User: The target is an HPt domain-containing protein from bacteria.

Target sequence: MNSELDLSYLEEVTGGSSEMIVEMLRLFVKDTPDQLSNLEKNVKDGDWDAVRAEAHKLKPTFQYVGMDDTHMLVADLETKARNREQIERMPELVESIKRNFNEALTSFEIKIKELSS

Starting nanobody, numbered sequentially along the chain: EVQLVESGGGLVQPGGSLTLSCAASGSREIIRITAWYRQAPGKKRELVAEIYRDGKTKYMDSVKGRFTISRDNAKNSVYLQMNSLRAEDTAVYYCAAFGTRGDGFFGIHWGQGTLVTVSS

Co-folded model of the target and the binder:
Amino acid sequence: MNSELDLSYLEEVTGGSSEMIVEMLRLFVKDTPDQLSNLEKNVKDGDWDAVRAEAHKLKPTFQYVGMDDTHMLVADLETKARNREQIERMPELVESIKRNFNEALTSFEIKIKELSS
Amino acid sequence: EVQLVESGGGLVQPGGSLTLSCAASGSREIIRITAWYRQAPGKKRELVAEIYRDGKTKYMDSVKGRFTISRDNAKNSVYLQMNSLRAEDTAVYYCAAFGTRGDGFFGIHWGQGTLVTVSS
Repeated sequence: MNSELDLSYLEEVTGGSSEMIVEMLRLFVKDTPDQLSNLEKNVKDGDWDAVRAEAHKLKPTFQYVGMDDTHMLVADLETKARNREQIERMPELVESIKRNFNEALTSFEIKIKELSS
Repeated sequence: EVQLVESGGGLVQPGGSLTLSCAASGSREIIRITAWYRQAPGKKRELVAEIYRDGKTKYMDSVKGRFTISRDNAKNSVYLQMNSLRAEDTAVYYCAAFGTRGDGFFGIHWGQGTLVTVSS
């Protein structure tokens, strides 16, 4: 599983500040699970405006932390919700996004510990 | 979404001074860092100065003692006072802001840049 984290964007925008990178990663790890749960609920409830709005907000955070494939999945979900197209495909998109996040979670937690010492 | 507008760039002689402004508007984000970057022709963008929400500041070595970053919370603005300007300070200067929301989302925002030319 040894996926390598690409934090180059965060390093650029923080000037390499480990304190700031840790703050960003902690917010990401702490809050993303609830954000993904809300996204899943809104898909199940058929609230396409809420799906679009939540996906729009979540989309850049995956890019900031170097999860480009997941960023593209969230962008796809946003587009489908905006256009109300391929609704039946949305649950599997959410599942893939959640799986990608959960698989990367340990790597982020390890990085937070490394930068916090 | 936060929008950033830079102003104050221009042509100035070596040894002169300029003040750059970065005005923030829109969005429910709490700004955590505002920073000035610069990019000279053919060079990589470099971090010039930062100001944190708690007032802490940081500067690149070559501008220490000459540049001062400050914030006016009432105007939602951050300033870069540039004194004793040198030819090597010629660049497009960019403002960037790093904000968080109460719902856990965060964002990184950039202005369009303002040109500073230091020349005789």

None of these binders has been made or tested, so all structures and binding effects are predictions.

The first variant changes the binder's I to M at position 33 in CDR1 and, in CDR3, T to M at 100, F to W at 105 and I to L at 108. On the target, I33 rests on M20, T100 grazes L27, and F105 lies against Q35, K57 and L58. I108 contacts target Y9, V13 and Y64, with a backbone hydrogen bond to Y64. What does this do to the interaction?

Advisor: It is predicted to loosen it, so the starting design remains the running best. The variant has no reliable bound arrangement, and no single substitution can be blamed.

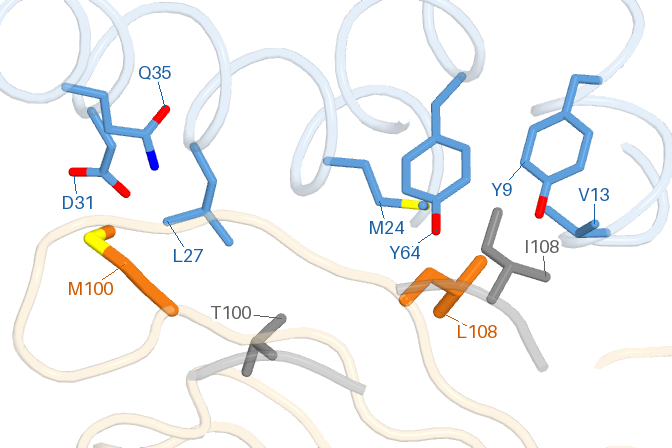
I to L at 108 and T to M at 100, with old side chains gray, new ones orange and target residues, including V13, L27 and Y64, blue. Only one of the repeated predictions is pictured each time, with dashes for its possible hydrogen bonds; the description keeps to bonds found in a majority of the models.

User: Is the binder predicted to bind better or worse with I to T at position 33, F to Y at 98 and F to R at 105? F98, in CDR3, sits against target M20 and M24, while I33 meets M20 and F105 meets Q35, K57 and L58.

Advisor: Worse, by prediction, and its placement on the target is uncertain. All three substitutions make hydrophobic contact residues more polar, which may be costly, but their effects are not separated here.

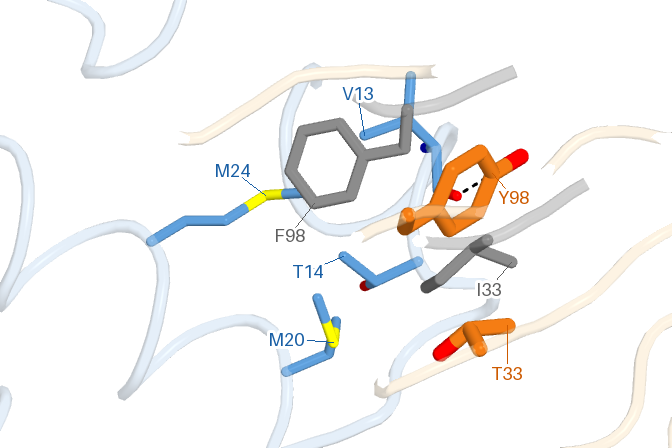
F to Y at 98 and I to T at 33, with target V13, T14, M20 and M24.

User: Which direction does predicted binding move with Y to K at position 52? This CDR2 tyrosine leans on target M20.

Advisor: Downward, as modelled. No dependable pose emerges, so it is only an inference that lysine, in this setting, fails to replace the ring's packing against methionine.

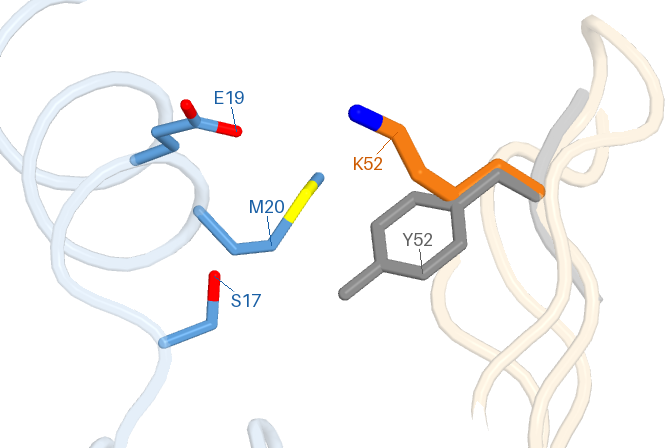
Y to K at 52, laid onto the earlier design's pose, with target S17, E19 and M20.

User: Is F to Y at position 98 alone, at the contact with target M20 and M24, a gain or a loss?

Advisor: A predicted loss, leaving the starting design in place. The new contacts cannot be trusted, but tyrosine adds only a hydroxyl, which may lack room or a hydrogen-bond partner among the methionines.

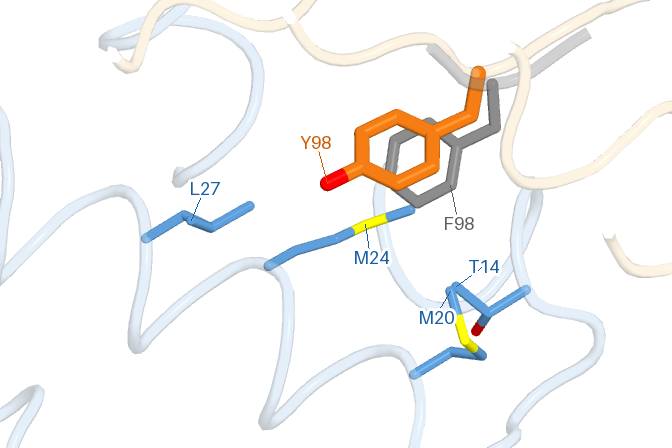
F to Y at 98, with target T14, M20, M24 and L27.

User: Take Y to K at position 52 with F to S at 105 and F to Y at 106. On the target, Y52 touches M20, F105 touches Q35, K57 and L58, and its CDR3 neighbour F106 touches F28, T61 and Y64. Upgrade or downgrade?

Advisor: A predicted upgrade, and the new running best. The binder shifts, so that K52 forms a salt bridge with target E19, Y106 lies against target M24, T61 and Y64, and S105 has no stable partner. Binder I33, Y37 and E50 gain contacts with target E19, G15 and S17, respectively, while Y37 loses its hydrogen bond to the target's V13 backbone. Target K57 loses its salt bridge with binder D103, but also the nearby like charge of R101.

Since K52 alone is unfavorable, its value probably depends on the accompanying CDR3 substitutions and the shifted pose.

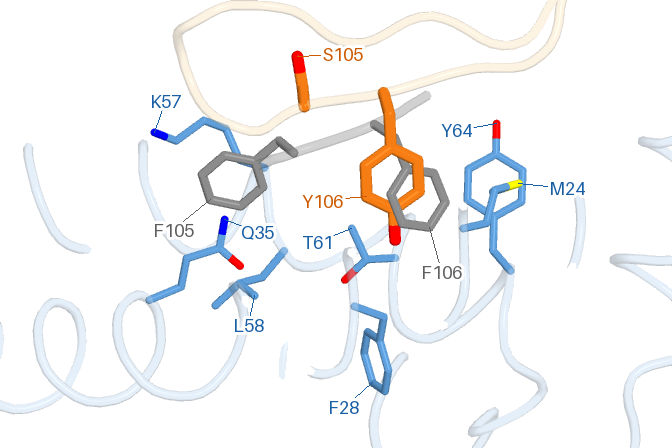
F to Y at 106 and F to S at 105, with target residues including M24, K57, T61 and Y64.

User: Binder F98 now contacts target M20, E23, M24 and L27. Say what F to L at position 98 does to the interaction.

Advisor: It tightens the modelled interaction and is carried forward. L98 nestles against target E23 and M24, and binder T100 gains contact with L27. A smaller side chain that stays nonpolar may fit this helix more comfortably than either aromatic ring.

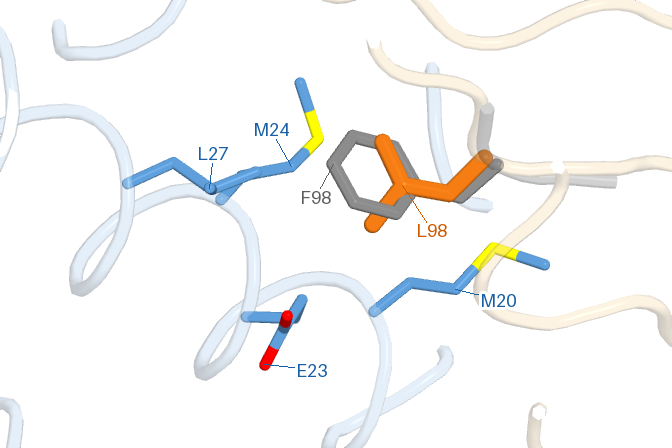
F to L at 98, with target M20, E23, M24 and L27.

User: Is modelled binding better or worse after I to V at position 33, where isoleucine touches target E19 and M20?

Advisor: Worse in the prediction, so I33 stays. Valine keeps those contacts and adds E23, but binder R32 loses target L27, and binder K52, now against E19, comes near the positive target R26. The cost may lie in these surrounding changes more than in valine itself.

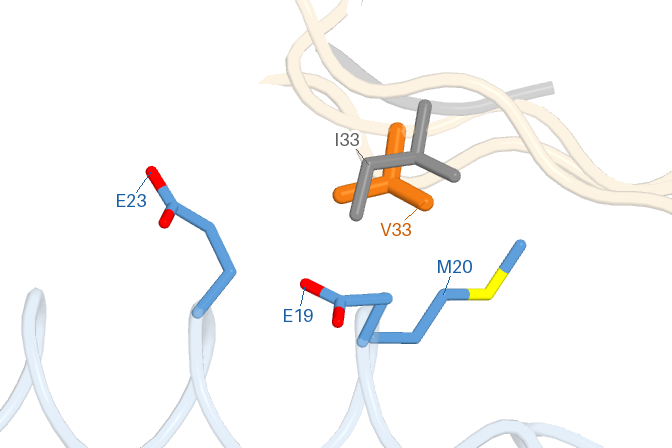
I to V at 33, with target E19, M20 and E23.

User: Binder A96, at the base of CDR3, only brushes target M20. Which way is binding expected to move with A to T at position 96?

Advisor: Sharply downward, as computed. Threonine presses on M20, while binder K58 loses a salt bridge to target E19, T100 loses target L27 and Y106 loses target Y64. The branched, polar side chain probably crowds a tight spot and disturbs the wider interface.

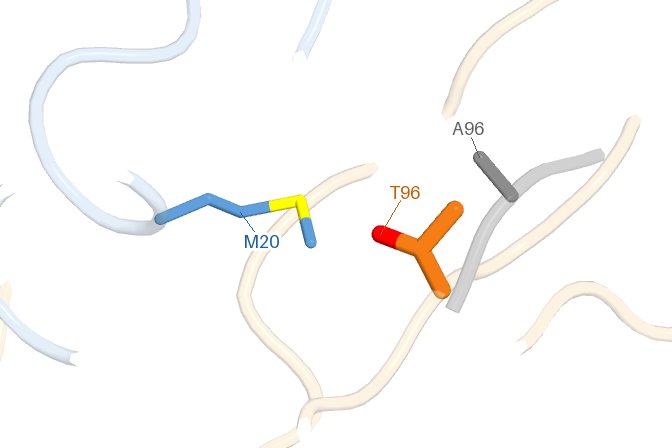
A to T at 96, with target M20.

User: Is I to T at position 30 a gain or a loss? This CDR1 residue has no lasting contact with the target.

Advisor: Seemingly a wash for predicted binding, and it is not kept. T30 is equally unengaged, which may explain the tolerance. Elsewhere, binder Y37 gains target T14, while D103 loses a backbone hydrogen bond to target K57 and I108 loses target V13.

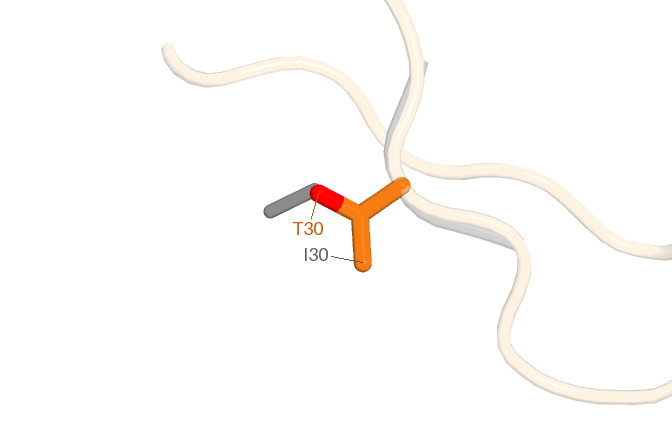
I to T at 30, with no target residue close enough to draw.

User: Binder T34, also in CDR1, has no consistent target partner either. Is T to A at position 34 an upgrade or a downgrade?

Advisor: A computed upgrade, which joins the running best. A34 lightly touches target M20, and binder L98 reaches target L27, though Y106 leaves target Y64. A smaller side chain may let the neighbouring loops settle against the helix.

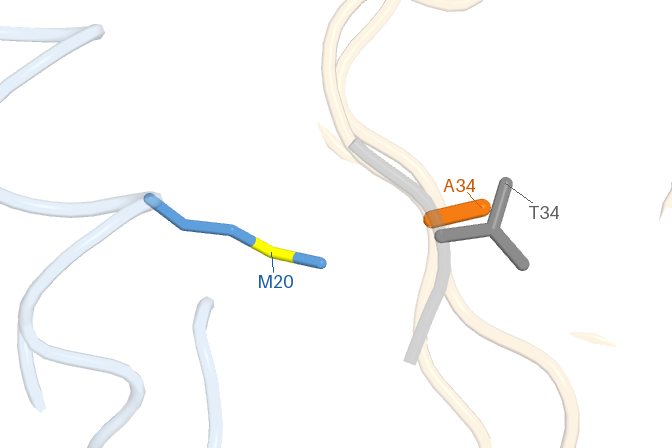
T to A at 34, with target M20.

User: What happens to the interaction with A to L at position 34, K to R at 58 and Y to I at 106? A34 grazes target M20, K58 in CDR2 lies against target E19 in a salt bridge, and Y106 covers target M24, L27 and T61.

Advisor: It is predicted to loosen greatly, with no convincing bound arrangement. Leucine could overfill position 34, arginine could alter the salt bridge, or isoleucine could cover less surface than the ring. This variant cannot distinguish those explanations.

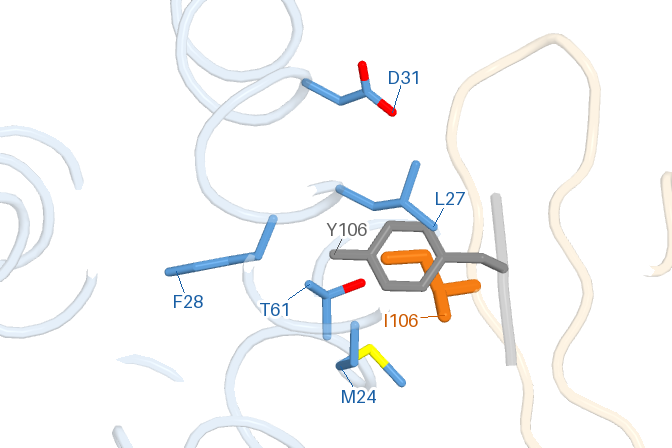
Y to I at 106, with target M24, L27, F28, D31 and T61.

User: Binder I33 now lies against target E19, M20 and E23. Better or worse with I to D at position 33?

Advisor: Far worse, the prediction says. Aspartate sits against the like-charged E23 and gives up E19 and M20, while binder K52 approaches target R26. Charge repulsion and lost hydrophobic packing are the likely causes.

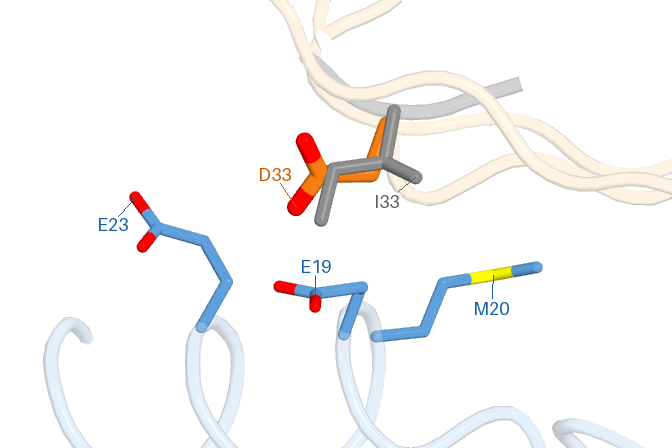
I to D at 33, with target E19, M20 and E23.

User: Where does computed binding go with E to Y at position 50, A to L at 96 and G to S at 104? E50 in CDR2 hydrogen-bonds to target S17 and touches E19. In CDR3, A96 skims target M20, and G104 skims target D31 and Q35.

Advisor: Steeply downward in the prediction, with no trustworthy pose. Crowding at 96 would agree with the threonine result, but losing the S17 bond or glycine's flexibility could also contribute.

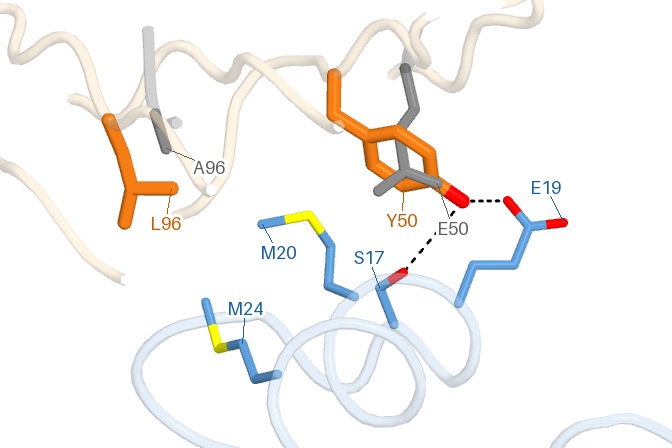
E to Y at 50 and A to L at 96, with target S17, E19, M20 and M24.

User: Is T to A at position 57, a CDR2 site without steady target contact, a gain or a loss?

Advisor: Neither, as modelled, so the running best is unchanged. A57 does not engage the target either, probably making this a permissive site. Binder L47 picks up target S17, while K52 loses its salt bridge to target E19.

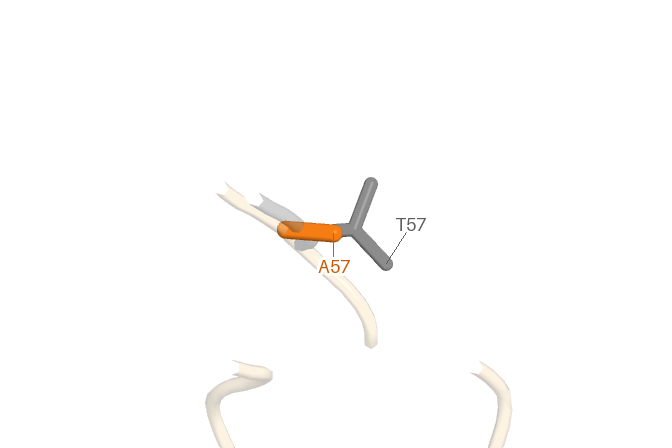
T to A at 57, with no target residue within drawing range.

User: Binder G99 in CDR3 makes no stable contact with the target. Is G to I at position 99 an upgrade or a downgrade?

Advisor: An expected upgrade, and it becomes the running best. I99 has no stable partner itself, but binder Y106 gains a hydrogen bond to the backbone of target F28. Replacing flexible glycine may hold the loop in a useful shape.

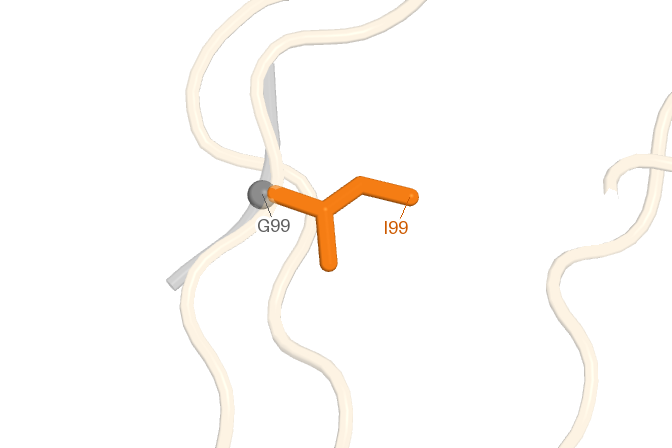
G to I at 99, with no target residue near enough to show.

User: Consider R to D at position 28 and I to V at 33 in CDR1, with R to Y at 53 and T to A at 57 in CDR2. Only I33 steadily touches the target, at E19, M20 and E23. What does this do to the interaction?

Advisor: It is predicted to tighten it, and all four are carried forward. V33 keeps the same partners. Target L27 gains binder T100 and loses R32, while target E19 loses its salt bridge to K52 and has the like charge of binder E50 nearby. These contacts do not explain the improvement. In earlier designs V33 alone is unfavorable and A57 neutral, so no single substitution can take the credit.

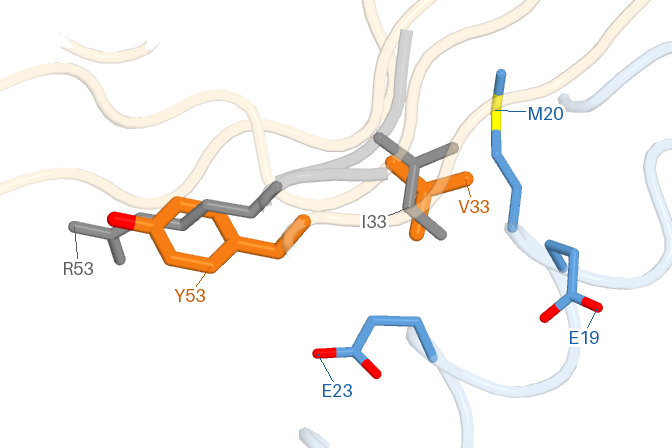
I to V at 33 and R to Y at 53, with target E19, M20 and E23.

User: Would predicted binding be better or worse after I to V at position 31, a CDR1 residue with no regular target contact?

Advisor: Neither; it is expected to be similar, and I31 stays. Valine also finds no partner, so trimming the side chain probably leaves the interface undisturbed.

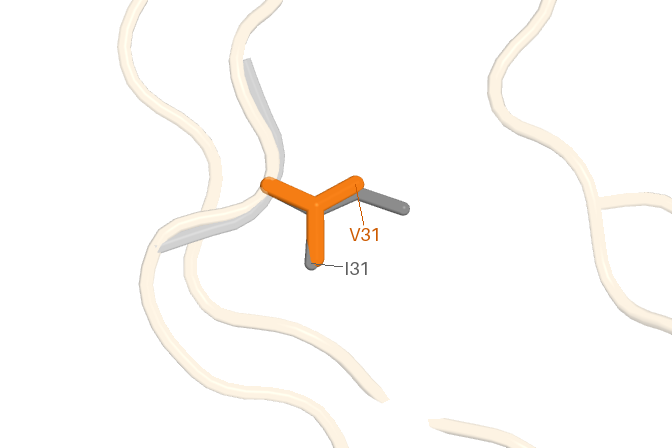
I to V at 31, with no target residue close enough to appear.

User: Binder D103 in CDR3 has a backbone hydrogen bond with target K57. Which direction does modelled binding move with D to R at position 103?

Advisor: Nowhere; predicted binding stays flat, and D103 remains. Arginine only grazes target D31, D34 and K57. Being near those aspartates may offset the lost bond, or the position may simply contribute little.

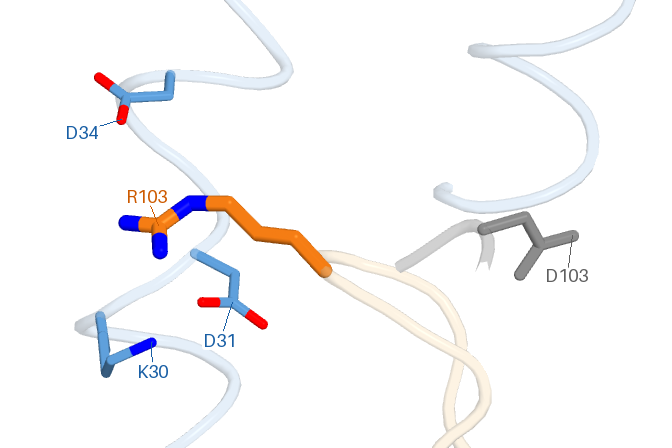
D to R at 103, with the old binder laid onto the new pose beside target K30, D31 and D34.

User: Is R to E at position 101 a gain or a loss? This CDR3 arginine currently has no persistent target contact.

Advisor: A wash, by prediction, and it is not adopted. Glutamate makes no lasting contact either, which is probably why reversing the charge matters so little.

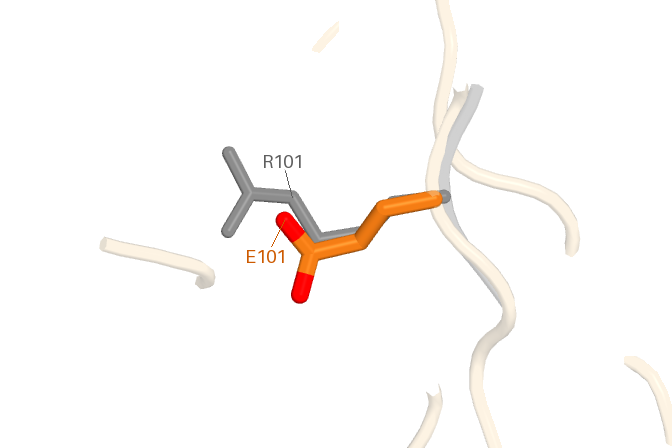
R to E at 101, with no target residue near enough to draw.

User: Which design is best overall?

Advisor: The one carrying D28, V33, A34, K52, Y53, A57, L98, I99, S105 and Y106. It is predicted to bind far better than the start, with a confidently modelled interface.

Its sequence is: EVQLVESGGGLVQPGGSLTLSCAASGSDEIIRVAAWYRQAPGKKRELVAEIKYDGKAKYMDSVKGRFTISRDNAKNSVYLQMNSLRAEDTAVYYCAALITRGDGSYGIHWGQGTLVTVSS

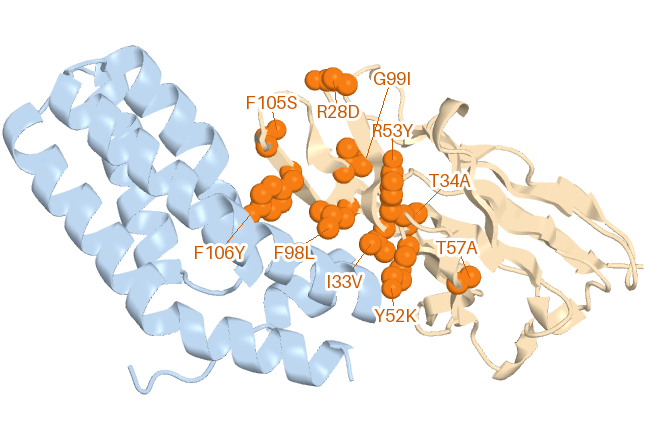
The whole final complex, with the target pale blue, the binder pale orange and side chains that differ from the start as orange spheres.

User: What does this target want from a binder?

Advisor: The predictions favor compact hydrophobic side chains along the target helix bearing M20, M24 and L27. That means leucine at binder position 98 and isoleucine or, depending on its surroundings, valine at 33, with alanines at 34 and 96 apparently leaving room for M20. Binder Y106 covers target M24, L27 and T61 and bonds to the F28 backbone, perhaps helped by I99 shaping the loop.

Around this patch, they favor positive partners for the target's acids, with binder R32 pairing with E23 and K58 with E19, while binder E50 hydrogen-bonds to target S17. Framework Y37 and W110 hold the target's V13 to G15 stretch, and binder I108 spans target V13, T14, M24 and Y64, although no variant changes any of these residues alone.

They argue against negative charge at 33, added bulk at 96, tyrosine at 98, and lysine at 52 without its accompanying CDR3 substitutions. Binder positions 30, 31, 57, 101 and 103 tolerate the substitutions tried, with little predicted effect on binding.